Mutating a minibinder against a BolA-like protein

The target was a eukaryotic BolA-like protein.

Target sequence: MFHGPRQAWVEARLRERFTPTHLEVVNESHGPKENESHFFACIVSEEFEGKKALDRHRLVNAALQNPDGTLPFHALRIAAKTPAQWDADSRVPPAPRCAGGDK

Starting binder sequence: MLRLVDVVYGDKSDTVLFFFQDEDDEDEMYVIQAPLNGDGVIIELDVEADPDVREILREIAEFFKDFDVRYEIDGDTVRVRISRR

Computed backbone of the complex, before any changes:
């Protein structure tokens, strides 16, 4: 499976900034995955406690912006949740992906 | 349903970030980066890769109703040009 440098960079930045209890980054690029143009990020972190949804998303984008204000991809779909929200939204406990054994 | 909630201009770049919030799941947001040049902001959408393109177009048109907004459709690509009148 393709796991490119932009995806790795996004994952590292989000882990560093938010110390998430759950993090999922998915390459949603249409066509060749090597384009790394579209991403989904699900971030579950205590850092989001007490913050409104828009403020959480601004923090996520600030963590991924280059110093000049650009993002290294075309588009990002973000789900930024607290651990309490994550547990409430799921009938299944949060768990790492098991398919392929790539963790 | 997506709603355009913020537009952010790059300080040292020719880019604009568009923030769309999902009204049915307030914890979800979609962010698109578009170039800004001498002719204005040019947003390229791919009907296969970008979610809810029709909703994105509607939100852009409403948010920028005082601007000149032009559309071009080329296969799966929708190009939106936003410039001042």
């Amino acid at each position: 499976m393709f796991h490119g440098p932009r995806q790795a960079w996004v994952e590292a930045r989000l882990r560093e900034r938010f110390t998430p209890t759950h993090l999922e980054v998915v390459n949603e690029s249409h066509g060749p995955k090597e384009n790394e143009s579209h991403f989904f990020a699900c971030i579950v972190s205590e850092e989001f406690e007490g913050k409104k949804a828009l403020d959480r998303h601004r923090l996520v984008n600030a963590a991924l912006q280059n110093p000049d204000g650009t993002l290294p991809f075309h588009a990002l779909r973000i789900a930024a949740k607290t651990p309490a929200q994550w547990d409430a939204d799921s009938r299944v406990p949060p768990a790492p992906r098991c398919a392929g054994g790539d963790k | 349903m997506l709603r355009l909630v913020d537009v952010v201009y790059g300080d040292k770049s020719d880019t604009v970030l568009f923030f769309f919030q999902d009204e049915d799941d307030e914890d979800e947001m979609y962010v698109i980066q578009a170039p800004l040049n001498g002719d204005g902001v040019i947003i390229e959408l791919d009907v296969e890769a970008d979610p809810d393109v029709r909703e994105i177009l509607r939100e852009i048109a409403e948010f920028f109703k005082d601007f000149d907004v032009r559309y071009e459709i080329d296969g799966d690509t929708v190009r939106v040009r936003i410039s001042r009148r």

All structures and changes in binding were computed, and none was measured.

The first mutant combined Leu17Phe, Asp27Arg and Glu48Lys. All told, it was predicted to bind more weakly than the starting design. No reliable bound structure emerged, so its contacts were unknown. Binder Asp27 had formed a salt bridge with target Arg56, which an arginine might repel, but the other mutations could also have disturbed packing against target Leu71 and His30. The starting design remained the parent.

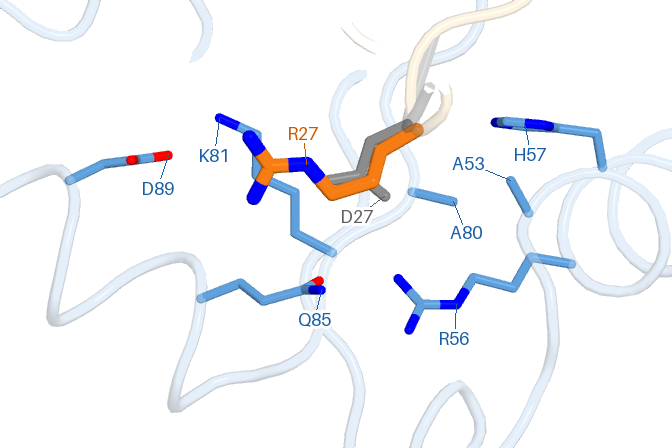
Asp27Arg near target Arg56, His57 and Lys81, with the old side chain gray, the new one orange and target residues blue. Only one of the repeated predictions is pictured each time, with dashes for its possible hydrogen bonds; a bond that most other predictions lack is treated as absent in the text.

The next mutant carried Asp27Ser, Met29Ala and Tyr30Leu. On this prediction, they made binding far stronger. Binder Ser27 gave up the salt bridge to target Arg56 but also removed a negative charge near target Asp89. On binder strand 3, Ala29 still touched target His57 and Leu30 target Arg77, while backbone hydrogen bonds to target Ile78 and Ala80 survived. Smaller side chains may have let the backbones pair more comfortably, though no single mutation could be credited. This became the parent.

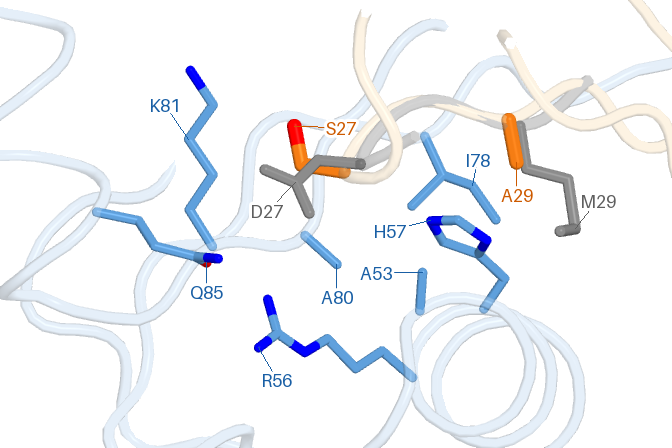
Asp27Ser and Met29Ala near target Arg56, His57, Ile78 and Ala80.

Gln21Met seemed to leave the predicted affinity higher. On binder strand 2, glutamine had only grazed target Ala53, whereas methionine lay against Ala53, Leu54 and His57 of the target helix. A flexible, nonpolar side chain probably suited this partly hydrophobic surface. The mutation was carried forward.

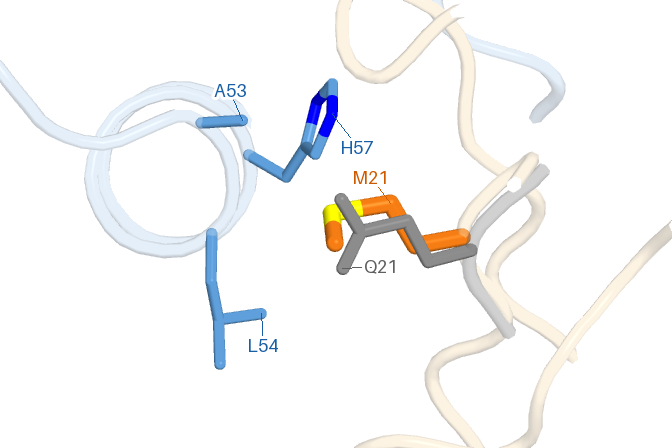
Gln21Met beside target Ala53, Leu54 and His57.

With Leu17Ser, the binder appeared in the prediction to bind far less tightly. Leucine on strand 2 had rested against target Leu71, which the small, polar serine hardly reached. Binder Gln33 also lost its hydrogen bond to the backbone of target Phe73. The likely cost was the loss of hydrophobic cover over target Leu71, and the parent was kept.

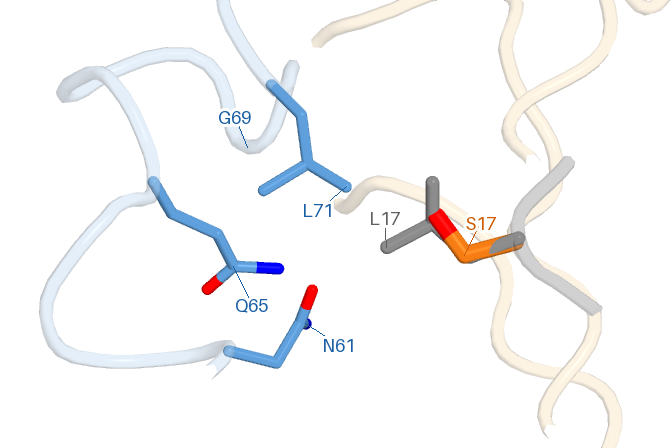
Leu17Ser near target Asn61, Gln65 and Leu71.

For Glu28Tyr, predicted affinity was flagged as down. Glutamate on binder strand 3 had made little contact, while tyrosine hydrogen-bonded to target Arg77 and leaned on that residue and target Pro93. These added contacts did not explain the decline. The mutation was dropped.

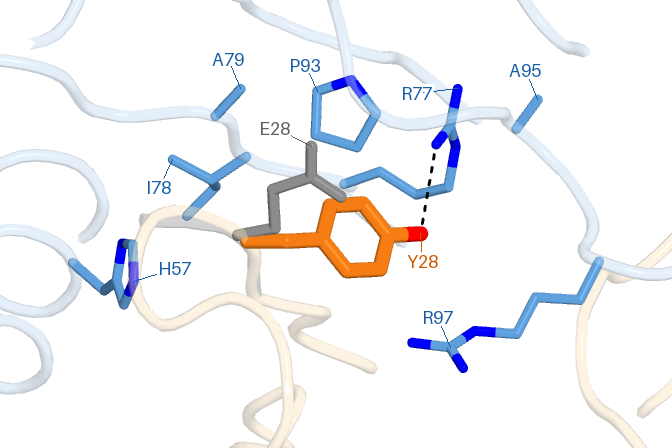
Glu28Tyr near target Arg77, Ala79 and Pro93.

Overall, the Val31Ala mutant was computed to bind more weakly. The backbone hydrogen bond from this strand 3 position to target Leu76 persisted, but binder Phe19 lost contact with target Arg58. Valine may have helped position neighbouring side chains, and its branched shape generally favors a strand. It was retained.

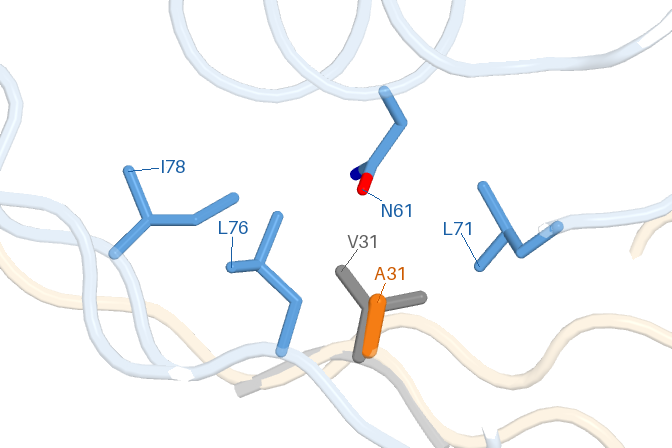
Val31Ala near target Asn61, Leu71 and Leu76.

As predicted here, Ile32Val made binding far weaker. Both side chains, on strand 3, only brushed target His74 and Ala75. Elsewhere, binder Glu26 came away from target Ala53, and the hydrogen bond to target His30 passed from binder Asp50 to Asp46. These shifts did not readily explain so large a loss, which may have reflected packing within the binder. The parent stood.

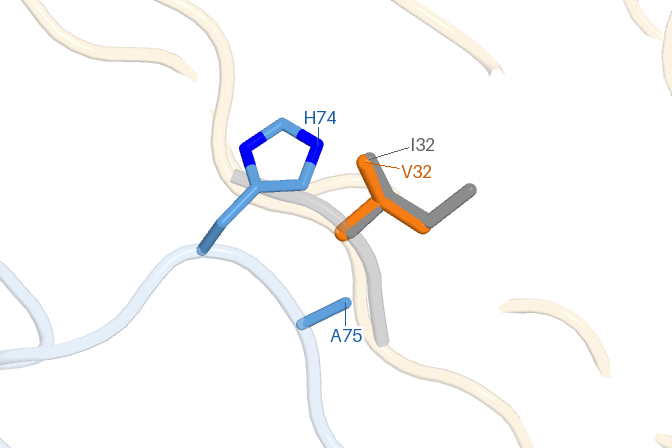
Ile32Val beside target His74 and Ala75.

Together, Asp11Glu, Val31Asn and Pro51Asn seemed to leave the modelled affinity far lower. Binder Asn31 kept the backbone pairing, hydrogen-bonded to target Asn61 and touched target Leu71, but binder Phe19 lost its hold on target Arg58 and Asn61. In the binder loops, Asn51 gave up proline's contact with target Arg77, and position 11 stayed marginal. The new polar contact may have been poor compensation for lost packing. None was kept.

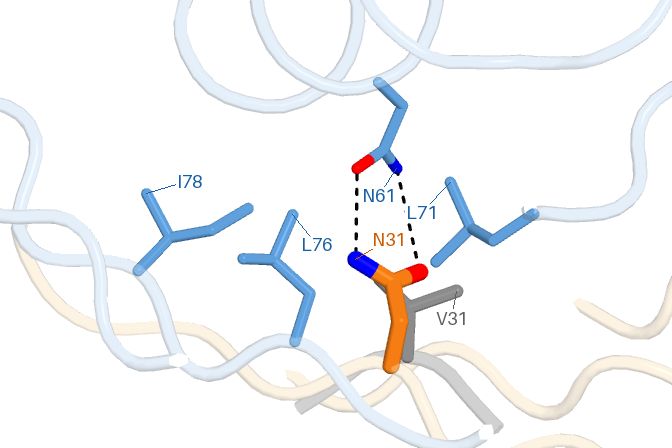
Val31Asn near target Asn61, Leu71 and Leu76.

With Gly10Ile, Lys12Arg, Leu17Phe and Glu28Arg, the binder was expected to bind more tightly. Binder Arg12 hydrogen-bonded to the backbone of target Pro67 and Asp68, a loop that lysine had scarcely reached and that binder Ile10 now skimmed. Binder Phe17 covered target Gln65 as well as Leu71. Binder Arg28 met target Ala79, although its charge sat near that of target Arg77. A better grip on the target loop was a plausible cause, but the mutations were not separated. All four entered the parent.

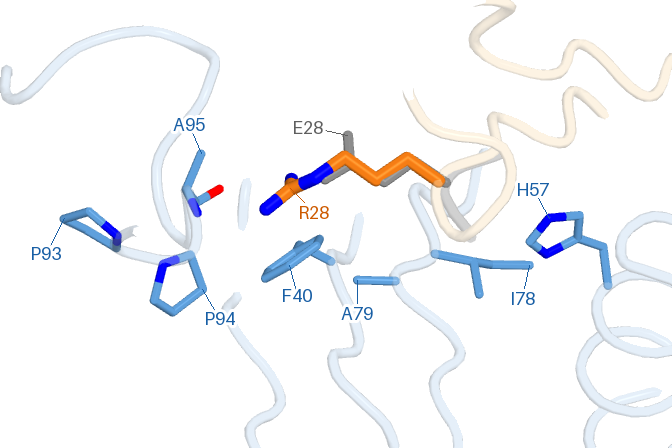
Glu28Arg near target Ile78, Ala79 and Pro93.

For Asp6Ala, Val8Glu and Glu44Asp, predicted affinity was logged as essentially flat. The salt bridge to target Arg58 moved along binder strand 1 from Asp6 to Glu8, suggesting that either position could supply the acid. Binder Asp44 gained a backbone hydrogen bond to target His74, while binder Asp50 let go of target His30. The parent was unchanged.

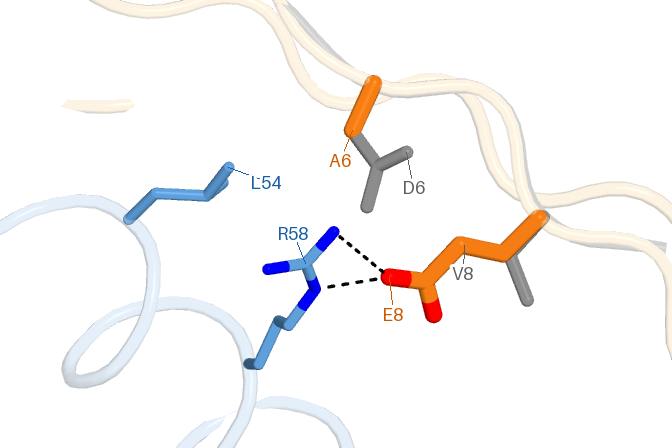
Asp6Ala and Val8Glu beside target Leu54 and Arg58.

All told, the mutant with Phe19Asn, Glu26Ser, Arg28Gln and Val31Leu was predicted to bind far more weakly. Binder Phe19, on strand 2, had spanned target Leu54, His57, Arg58 and Asn61, whereas asparagine offered only a hydrogen bond to the last. Binder Ser26 largely withdrew from target Ala53 and His57, Gln28 turned to target Pro93, and Leu31 reached target Asn61 and Leu71. Removing the aromatic ring from the helix face was a likely contributor, though it was not tested alone. The set was discarded.

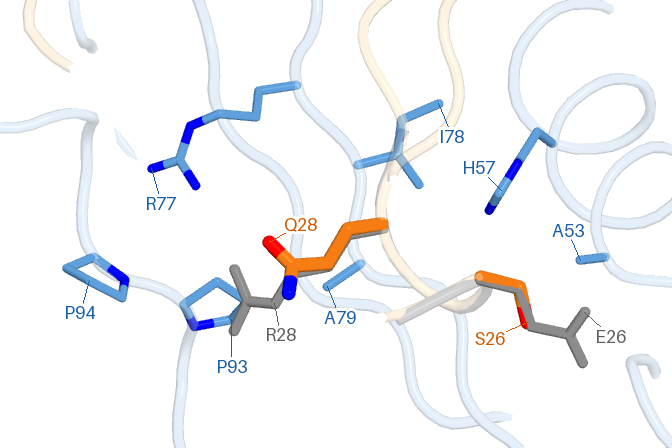
Arg28Gln and Glu26Ser near target Ala53, His57, Ala79 and Pro93.

On this prediction, Glu48Gly made binding weaker. Neither residue at this binder loop position held a lasting contact with the target, so direct contacts gave no explanation. Glycine may have loosened the loop that faced target His30. Glutamate was kept.

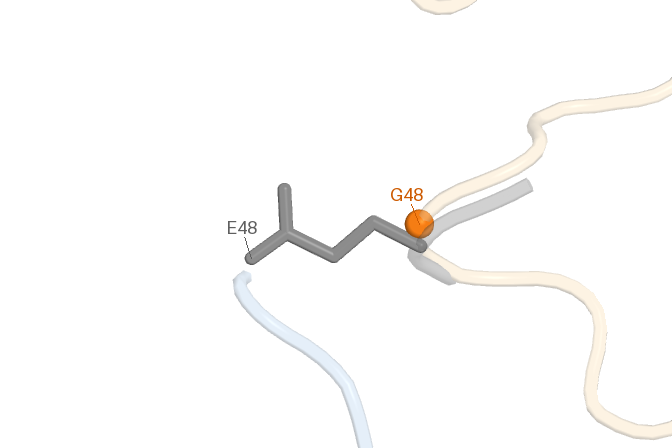
Glu48Gly, with no target residue close enough to be drawn.

The combination of Arg12Met, Glu26Ile, Arg28Tyr and Asp50Glu seemed to leave the computed affinity far lower. Binder Met12 could not replace arginine's hydrogen bonds to the target loop. The binder also shifted, bringing its Ile26 to target Ala79 and Pro93, its Tyr28 to target Ala75 and Arg77, and its Glu50 to target His74 in place of His30. Binder Ser27 lost its backbone pairing with target Ala80. The new contacts apparently failed to repay these losses, and the parent stayed.

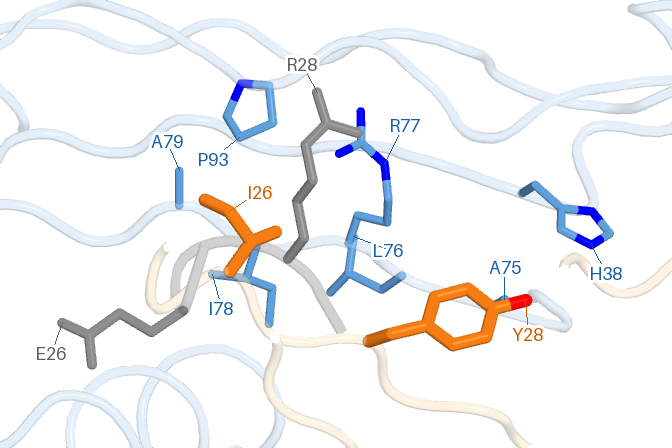
Arg28Tyr and Glu26Ile near target Ala75, Arg77, Ala79 and Pro93, with the old binder laid onto the new pose.

With Phe17Trp, Glu26Ala, Ser27Ala and Arg28Lys, the modelled binder appeared to bind far less tightly. Binder Trp17 touched target Gln65 and Leu71, as phenylalanine had. However, binder Ala26 lost the backbone hydrogen bond to target His57, Ala27 no longer paired with target Ala80, and Lys28 left target Ala79. This suggested trouble in the loop leading into strand 3, without ruling out a cost from tryptophan's bulk. The mutant was set aside.

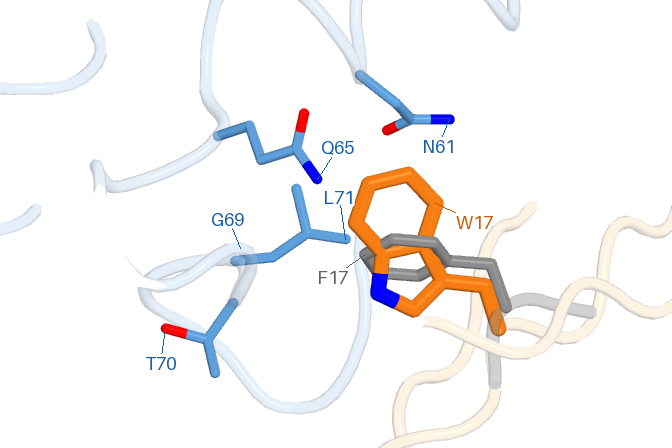
Phe17Trp near target Asn61, Gln65 and Leu71.

For Asp6Glu, Phe17Leu, Ala29Val and Leu30Phe, predicted affinity was flagged as sharply down. Binder Glu6 kept the salt bridge to target Arg58 but left target Leu54, and binder Leu17 no longer covered target Gln65. Binder Val29 kept alanine's contacts and Phe30 settled against target Ala75 and Arg77, while binder Phe19 lost target Leu54 and Arg58. Extra bulk on strand 3 may have altered how the sheet met the helix, though the individual effects were unresolved. The parent was retained.

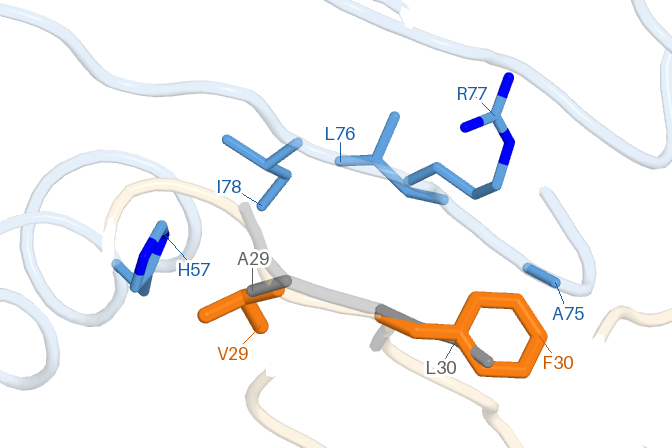
Ala29Val and Leu30Phe near target His57, Ala75, Arg77 and Ile78.

On balance, the Glu26Asp mutant was predicted to bind about as strongly as the parent. Aspartate preserved this binder loop's contacts with target Ala53 and His57 and added a salt bridge to target Arg56. Such bridges often gain little when water competes for both charges, which may have applied here. The mutation was not adopted.

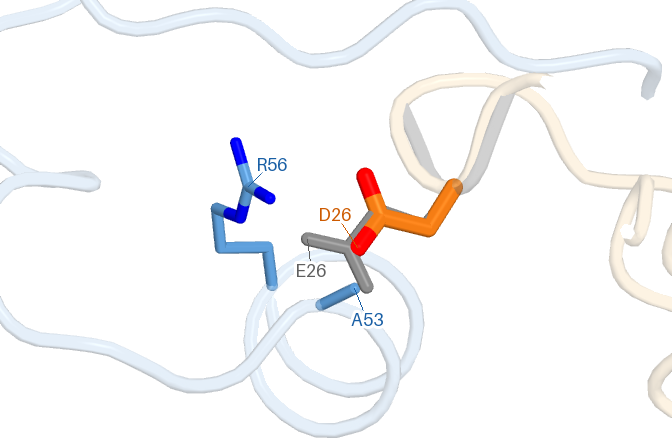
Glu26Asp beside target Ala53 and Arg56.

The best design overall carried Gly10Ile, Lys12Arg, Leu17Phe, Gln21Met, Asp27Ser, Glu28Arg, Met29Ala and Tyr30Leu. It was predicted to bind far more strongly than the starting design, and its interface was modelled with confidence.

Final binder sequence: MLRLVDVVYIDRSDTVFFFFMDEDDESRALVIQAPLNGDGVIIELDVEADPDVREILREIAEFFKDFDVRYEIDGDTVRVRISRR

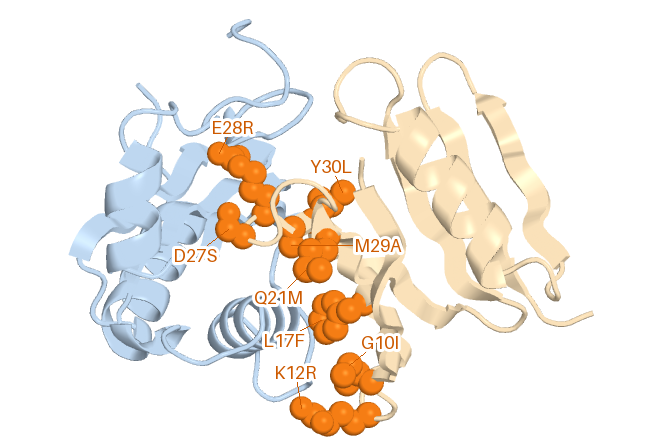
The whole final complex, with the target pale blue, the binder pale orange and side chains that differ from the start as orange spheres.

The predictions favored a binder that paired its backbone with the target's, through binder Ser27, Ala29, Val31 and Gln33 opposite target Ala80, Ile78, Leu76 and His74. Beside that pairing, they favored sizeable nonpolar side chains on binder strand 2: Phe17 over target Gln65 and Leu71, and Phe19 and Met21 along the target helix. Single mutations supported this at positions 17 and 21. At the edges, the preferred design used binder Arg12 to donate hydrogen bonds to the target loop, and an acid at binder position 6 to meet target Arg58, a role that position 8 also seemed able to fill.

Compact residues at binder positions 27 and 29, with leucine at 30, were favored as a group. The predictions argued against serine at binder position 17, tyrosine at 28, glycine at 48 and trimming Val31 or Ile32, as well as combinations that removed the binder's Phe19 ring or broke its pairing with target Ala80. Added contacts alone did not ensure stronger predicted binding, and binder residues that hardly met the target still mattered.